User: The target is a SAM-dependent methyltransferase from Legionellaceae.

Target sequence: MTAFRFSRDTRFNPIYLPEIKKQLSATGWTFKESVDLSEHFIHWYTILLDSFEQKREQVKQQFGQQAWDILYSGYKQLLLGLNTKKIGGIVVYASLNHT

Starting minibinder: MKFYYFPVKAEDENGDPVLAIIGPLPPPTSPEKILKWVVKEEFELFKDELEEERGLTVKEISVVEVD

Co-folded model of the target and the binder:
């Protein structure tokens, strides 16, 4: 079973790669690679939005109409930004330091 | 402005620990009251990608909000 956790930390900003490398090193990780995932994000969020549409009535019932409208509008806007290349994403891979 | 990213703890094919940090998640993403549910749905897509494309075994995913 994969663990899932929420965290709020205002000091870690993934759009500044040197800062990510610094924080990785400080916590025992060695930076290995970063990969541009902007095209993968387009694919992922297209699938995700379709999934949300299929669950529309469940979401409205559990969270309300306003929550659904904000969610759907927000992810439509996200996908537009990805498709027009105004936004994008990466993945950073690191390995645990050997001691 | 709020951004999200996903630190994912995994293992490679040798069982060695790997950390993958996916993001940033551009705004807007979701209202606060539904956020945990939405992030869980996003996690399933990210897990499939890491396992299929990189051969990693996903152990834990977190979501981190930054200003």
């Amino acid at each position: 079973m994969t663990a899932f956790r929420f965290s709020r930390d205002t000091r870690f900003n993934p759009i500044y790669l040197p800062e990510i490398k610094k924080q990785l090193s400080a916590t025992g990780w060695t930076f290995k690679e970063s990969v541009d995932l902007s095209e993968h994000f387009i694919h992922w969020y297209t699938i995700l939005l379709d999934s949300f549409e299929q669950k529309r009535e469940q979401v409205k019932q559990q969270f309300g109409q306003q929550a659904w409208d904000i969610l759907y509008s927000g992810y439509k806007q996200l996908l537009l930004g990805l498709n027009t290349k105004k936004i994008g994403g990466i993945v950073v891979y690191a390995s645990l330091n050997h001691t | 402005m709020k951004f999200y990213y996903f630190p994912v703890k995994a293992e490679d094919e040798n069982g060695d620990p790997v950390l993958a940090i996916i993001g940033p998640l551009p705004p807007p993403t979701s209202p606060e009251k539904i956020l945990k549910w939405v992030v869980k749905e996003e996690f399933e897509l990210f897990k499939d990608e890491l396992e299929e494309e990189r051969g990693l075994t996903v152990k834990e995913i977190s979501v981190v909000e930054v200003d």

Reply: Every structure and binding outcome here comes from prediction, not measurement.

User: Binder loop residue P28 only grazes target G74. Does P28Y give the target a stronger partner than the starting design?

Reply: No, an equivalent one is predicted, so the start remains the parent. The tyrosine hydrogen-bonds to target Y75, apparently to little effect.

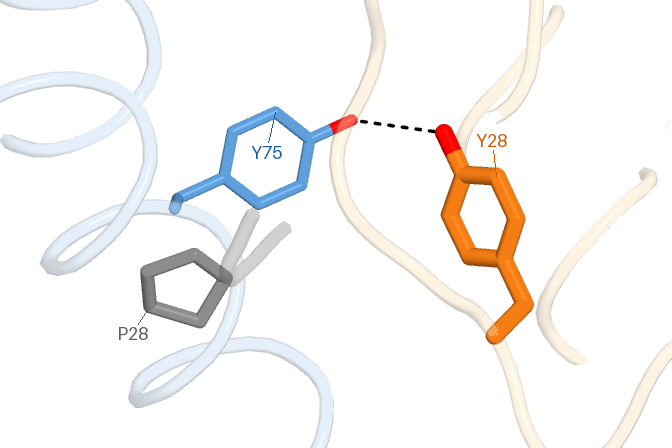
P28Y near target Y75, with the old binder overlaid on the new pose, the old side chain gray, the new orange and target residues blue. Dashes in these pictures mark polar contacts in a single prediction; only those that persist from model to model count as bonds in the text.

User: Binder V58 hydrogen-bonds through its backbone to target T2, while binder S62 touches and hydrogen-bonds to target R5. Is V58Q+S62W bad news for binding?

Reply: Yes, predicted binding suffers badly, and the parent stays. No reliable pose emerges, and neither replacement can be blamed alone.

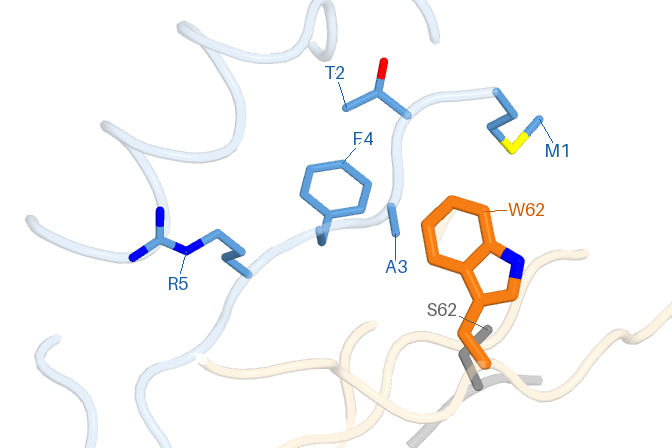
S62W with target residues M1 through R5.

User: R54, in the binder's helix, forms a salt bridge with target E33 and both touches and hydrogen-bonds to target Y93. Does R54T reduce the binder's hold?

Reply: Yes, the modelled hold is greatly reduced, so R54 stays. The pose is uncertain, but threonine is short and uncharged, and probably cannot replace the salt bridge.

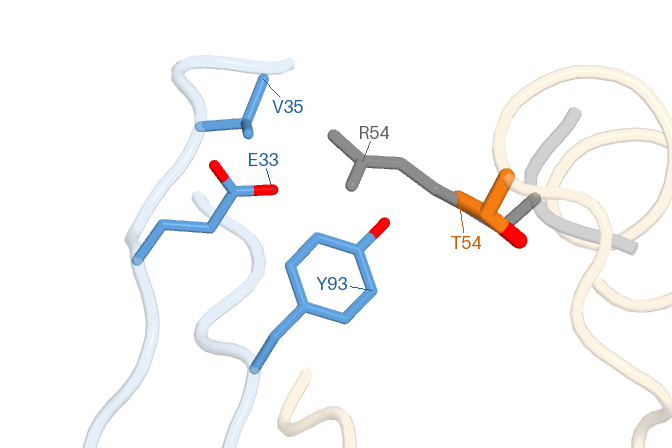
R54T with target E33, V35 and Y93.

User: V64, on the binder's fourth strand, brushes target S7 and D9. Does the V64S variant retain less affinity than the parent?

Reply: No, it is expected to retain about the same, and the parent stands. Serine makes the same faint contacts, suggesting a peripheral position.

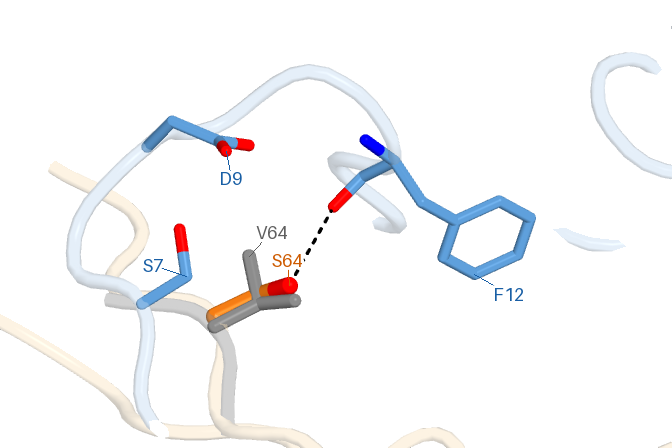
V64S with target S7, D9 and F12.

User: K59, on the binder's third strand, pairs backbones with target A3. Would dropping K59M mean missing a better binder?

Reply: No, predicted binding is about the same, so K59 stays. Methionine finds no stable contact, the pose moves, and some packing on target F6 and P14 disappears. The contacts don't explain why this is tolerated.

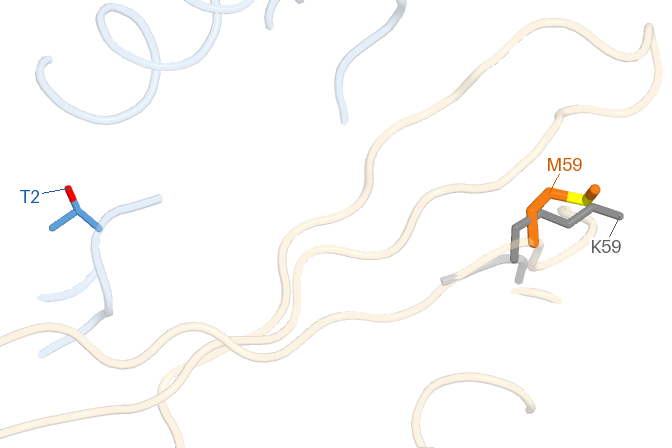
K59M with target T2.

User: Back at binder R54, which meets target E33 and Y93, is R54K harmful or helpful?

Reply: Neither, by the prediction, and the parent is unchanged. Lysine loses the hydrogen bond to Y93 but keeps the packing and the E33 salt bridge. Given the threonine result, a long, positive side chain seems to be what matters.

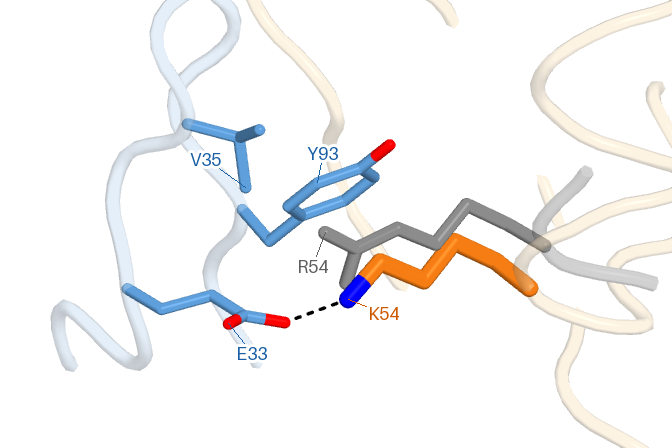
R54K with target E33, V35 and Y93.

User: L19, on the binder's second strand, rests against target W29 and pairs backbones with target A94. Does L19G make a stronger partner?

Reply: No, a weaker one is predicted, and it is set aside. The backbone bond survives, but the pose shifts, and both this position and binder P17 lose W29. Glycine probably leaves that ring uncovered and may loosen the strand.

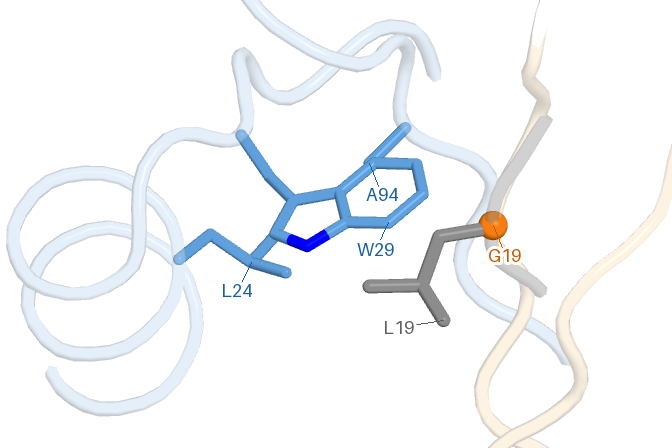
L19G with target L24, W29 and A94.

User: Binder I22 lies against target F41 and V91, and binder K33 against target F63. Is I22S+K33L bad news?

Reply: Yes, computed binding falls sharply, so the parent stays. There is no dependable pose. A small polar serine may suit that hydrophobic patch poorly, but the two replacements cannot be separated.

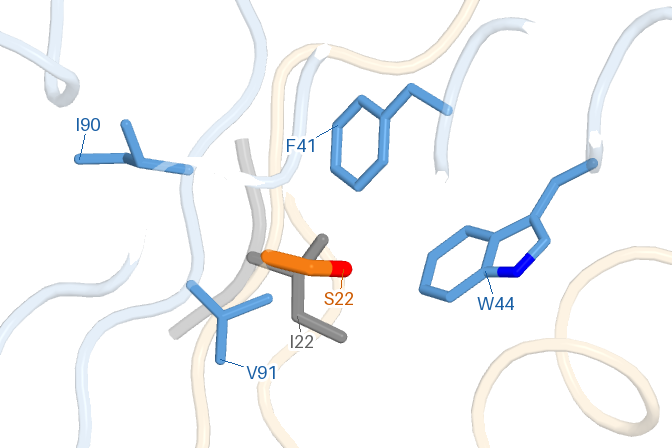
I22S with target F41, W44, I90 and V91.

User: Binder strand residue I21 touches target F12 and L24 and pairs backbones with target V92. Does I21Y loosen the hold?

Reply: Yes, the predicted hold is reduced, so I21 stays. Tyrosine keeps F12 and the backbone bond but trades L24 for target P14. Its larger, polar-tipped ring probably fits this hydrophobic space less well.

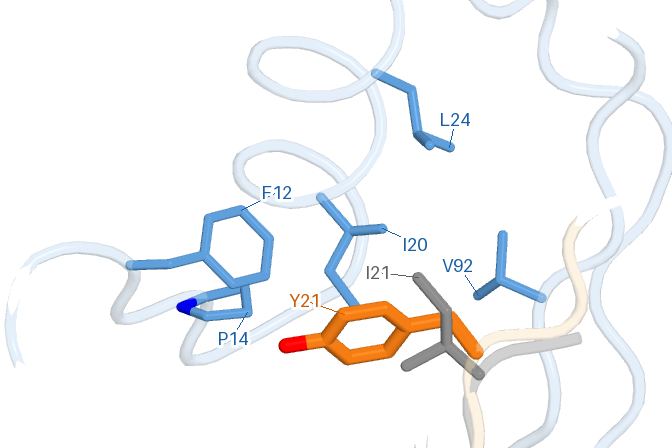
I21Y with target F12, P14, L24 and V92.

User: Returning to binder L19, against target W29, does the L19M variant retain less affinity?

Reply: No, its modelled affinity is about the same, and the parent stands. Methionine preserves the W29 contact and the backbone bond to target A94. Unlike glycine, it apparently supplies enough hydrophobic bulk.

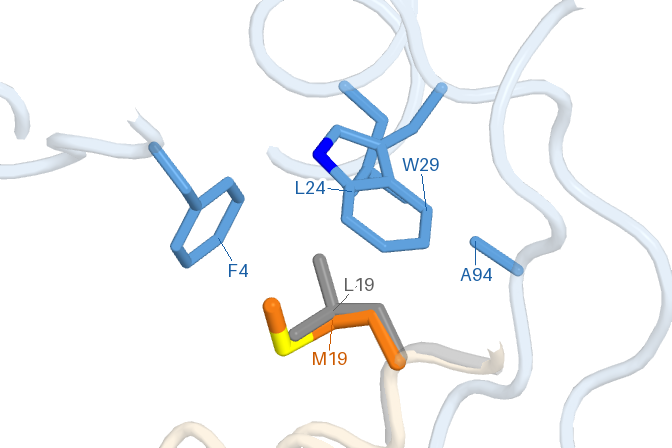
L19M with target L24, W29 and A94.

User: E42, in the binder's helix, hydrogen-bonds to target Y45 and Y75 and lies against both and target L48. Would skipping E42V mean missing a better binder?

Reply: No, skip it; predicted binding declines. Valine has no lasting target contact, and the pose shifts. Losing the bonds to the tyrosines is a likely cause.

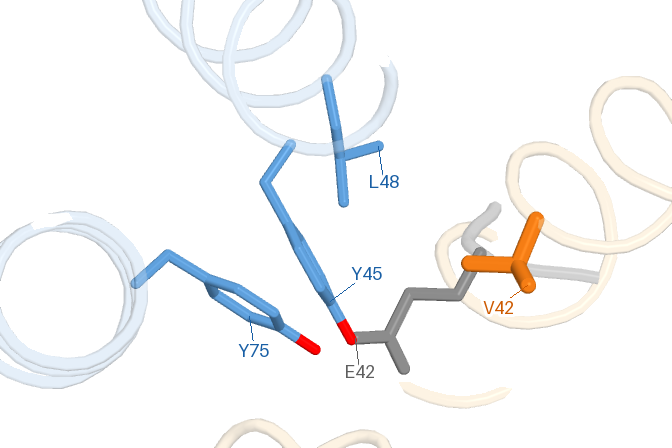
E42V with target Y45, L48 and Y75.

User: Further along that helix, E49 hydrogen-bonds to target H40 and touches target W44. Is E49Y harmful or helpful?

Reply: Helpful, by the prediction, and this variant becomes the parent. Tyrosine gives up the hydrogen bond but nestles against target L37, H40 and W44. A ring probably suits this largely aromatic and hydrophobic surface better than a carboxylate, though new contacts elsewhere with target T2, F4 and S7 may contribute.

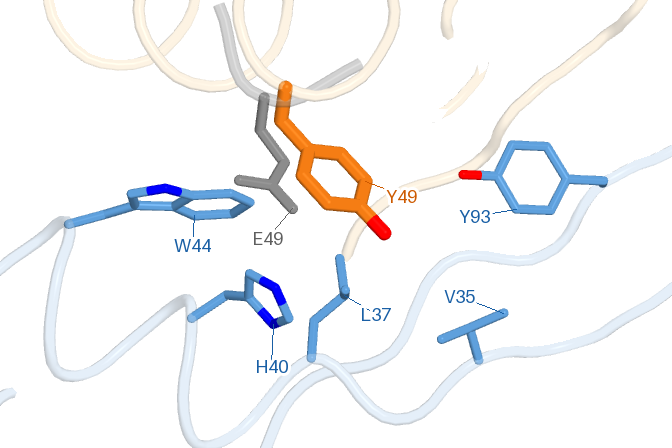
E49Y with target L37, H40 and W44.

User: In this parent, F3 on the binder's first strand touches target P14. Does F3W give the target a stronger partner?

Reply: No, an equivalent one is predicted, so F3 stays. The pose moves and tryptophan makes no consistent contact, suggesting that this position contributes little.

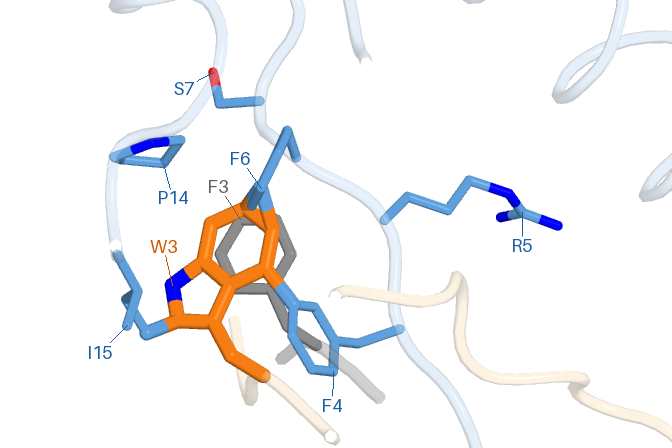
F3W with target F4, F6, P14 and I15.

User: Binder E42 still hydrogen-bonds to target Y45 and Y75. Is E42D bad news for binding?

Reply: Yes, modelled binding suffers, so E42 stays. Aspartate touches both tyrosines but bonds only to Y75. Together with valine, this suggests that the position needs a hydrogen-bonding group with glutamate's reach.

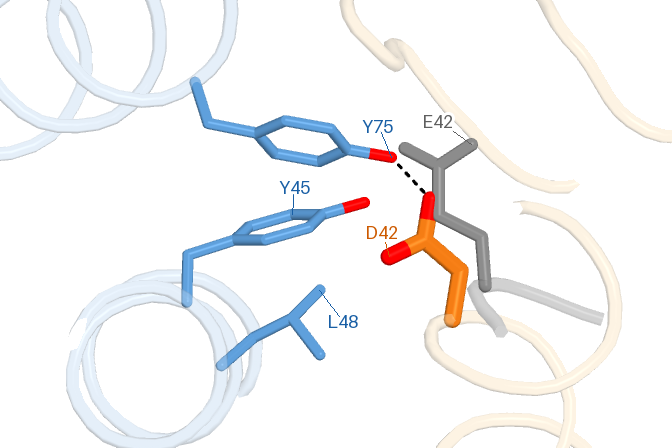
E42D with target Y45, L48 and Y75.

User: E60, on the binder's third strand, touches target A3 and R5 and forms a salt bridge with the latter. Does E60S reduce the hold?

Reply: No, the predicted hold is essentially unaffected, and the parent stands. Serine only skims target T2 and A3, so this salt bridge appears dispensable.

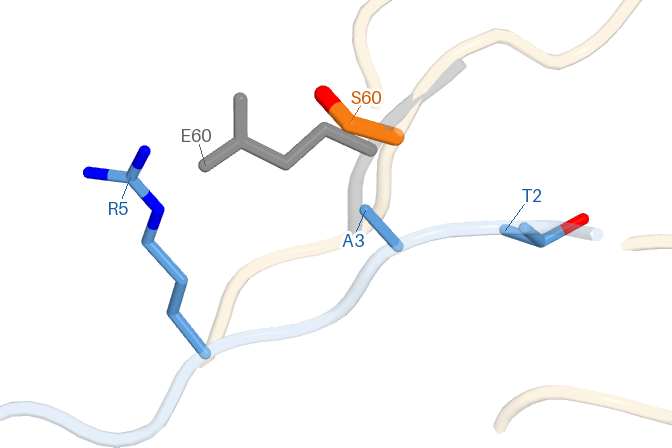
E60S with target T2, A3 and R5.

User: In the binder's helix, E41 touches target F52, and L45 touches target W44 and L48. Does the E41L+L45Y variant retain less affinity than the parent?

Reply: No, it is predicted to have far more, and it becomes the parent. Binder L41 now rests on target W44. Binder Y45 lies against target H40, H43, W44 and I47, hydrogen-bonding to H43 and the backbone of H40. Elsewhere, binder T29 and P31 gain contacts with target I70 and F63, respectively, while some other contacts disappear. Fuller coverage of the target helix probably explains the gain, but neither replacement can be credited alone.

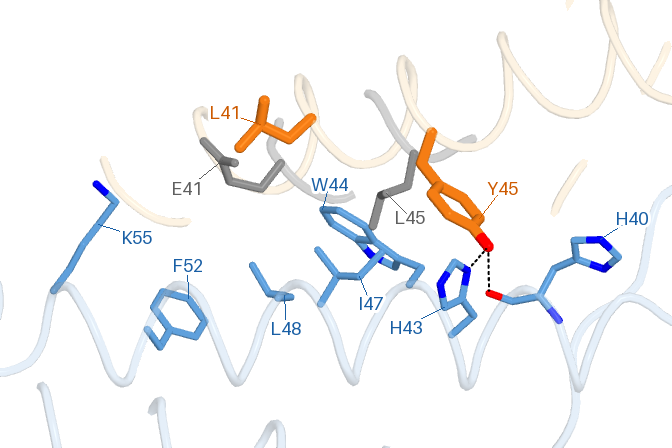
E41L+L45Y with target H40, H43, W44, I47, L48 and F52.

User: Which design is best overall?

Reply: The one carrying E41L+L45Y+E49Y, which is predicted to bind far better than the start.

Final sequence: MKFYYFPVKAEDENGDPVLAIIGPLPPPTSPEKILKWVVKLEFEYFKDYLEEERGLTVKEISVVEVD

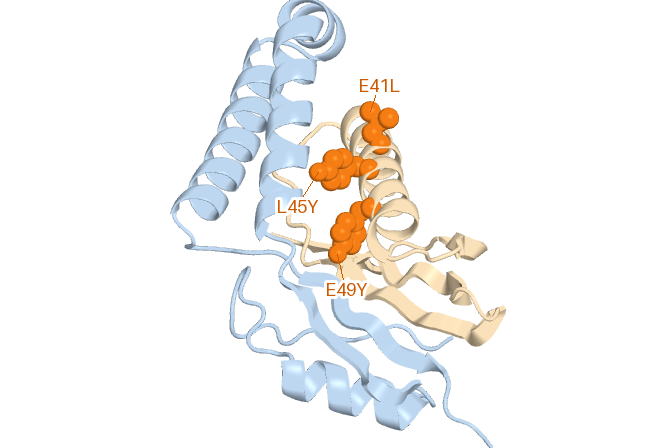
The final complex, with the target pale blue, the binder pale orange and the side chains changed by E41L+L45Y+E49Y as orange spheres.

User: What does this target want from a binder?

Reply: The predictions favor an interface carried by a paired strand and a helix. On the strand, binder positions 19, 21 and 23 pair backbones with target A94, V92 and I90. Position 19 favors leucine or methionine against target W29, and position 21 prefers isoleucine to tyrosine. Binder I22 covers target F41 and V91, though its importance is never isolated.

On the helix, the predictions favor hydrophobic and aromatic side chains around target H40 and W44: tyrosine at binder position 49, and leucine at 41 together with tyrosine at 45. Binder I34, W37 and F46 add packing but are untested. Two polar positions also appear to matter. Binder 42 favors glutamate, which hydrogen-bonds to target W44 and Y45 in the final model, and binder 54 favors arginine or lysine facing target E33.

The predictions argue against stripping the side chain from binder 19, shortening 42, placing a short neutral residue at 54, or using V58Q+S62W or I22S+K33L. The single replacements at binder 3, 28, 59, 60 and 64 make little predicted difference.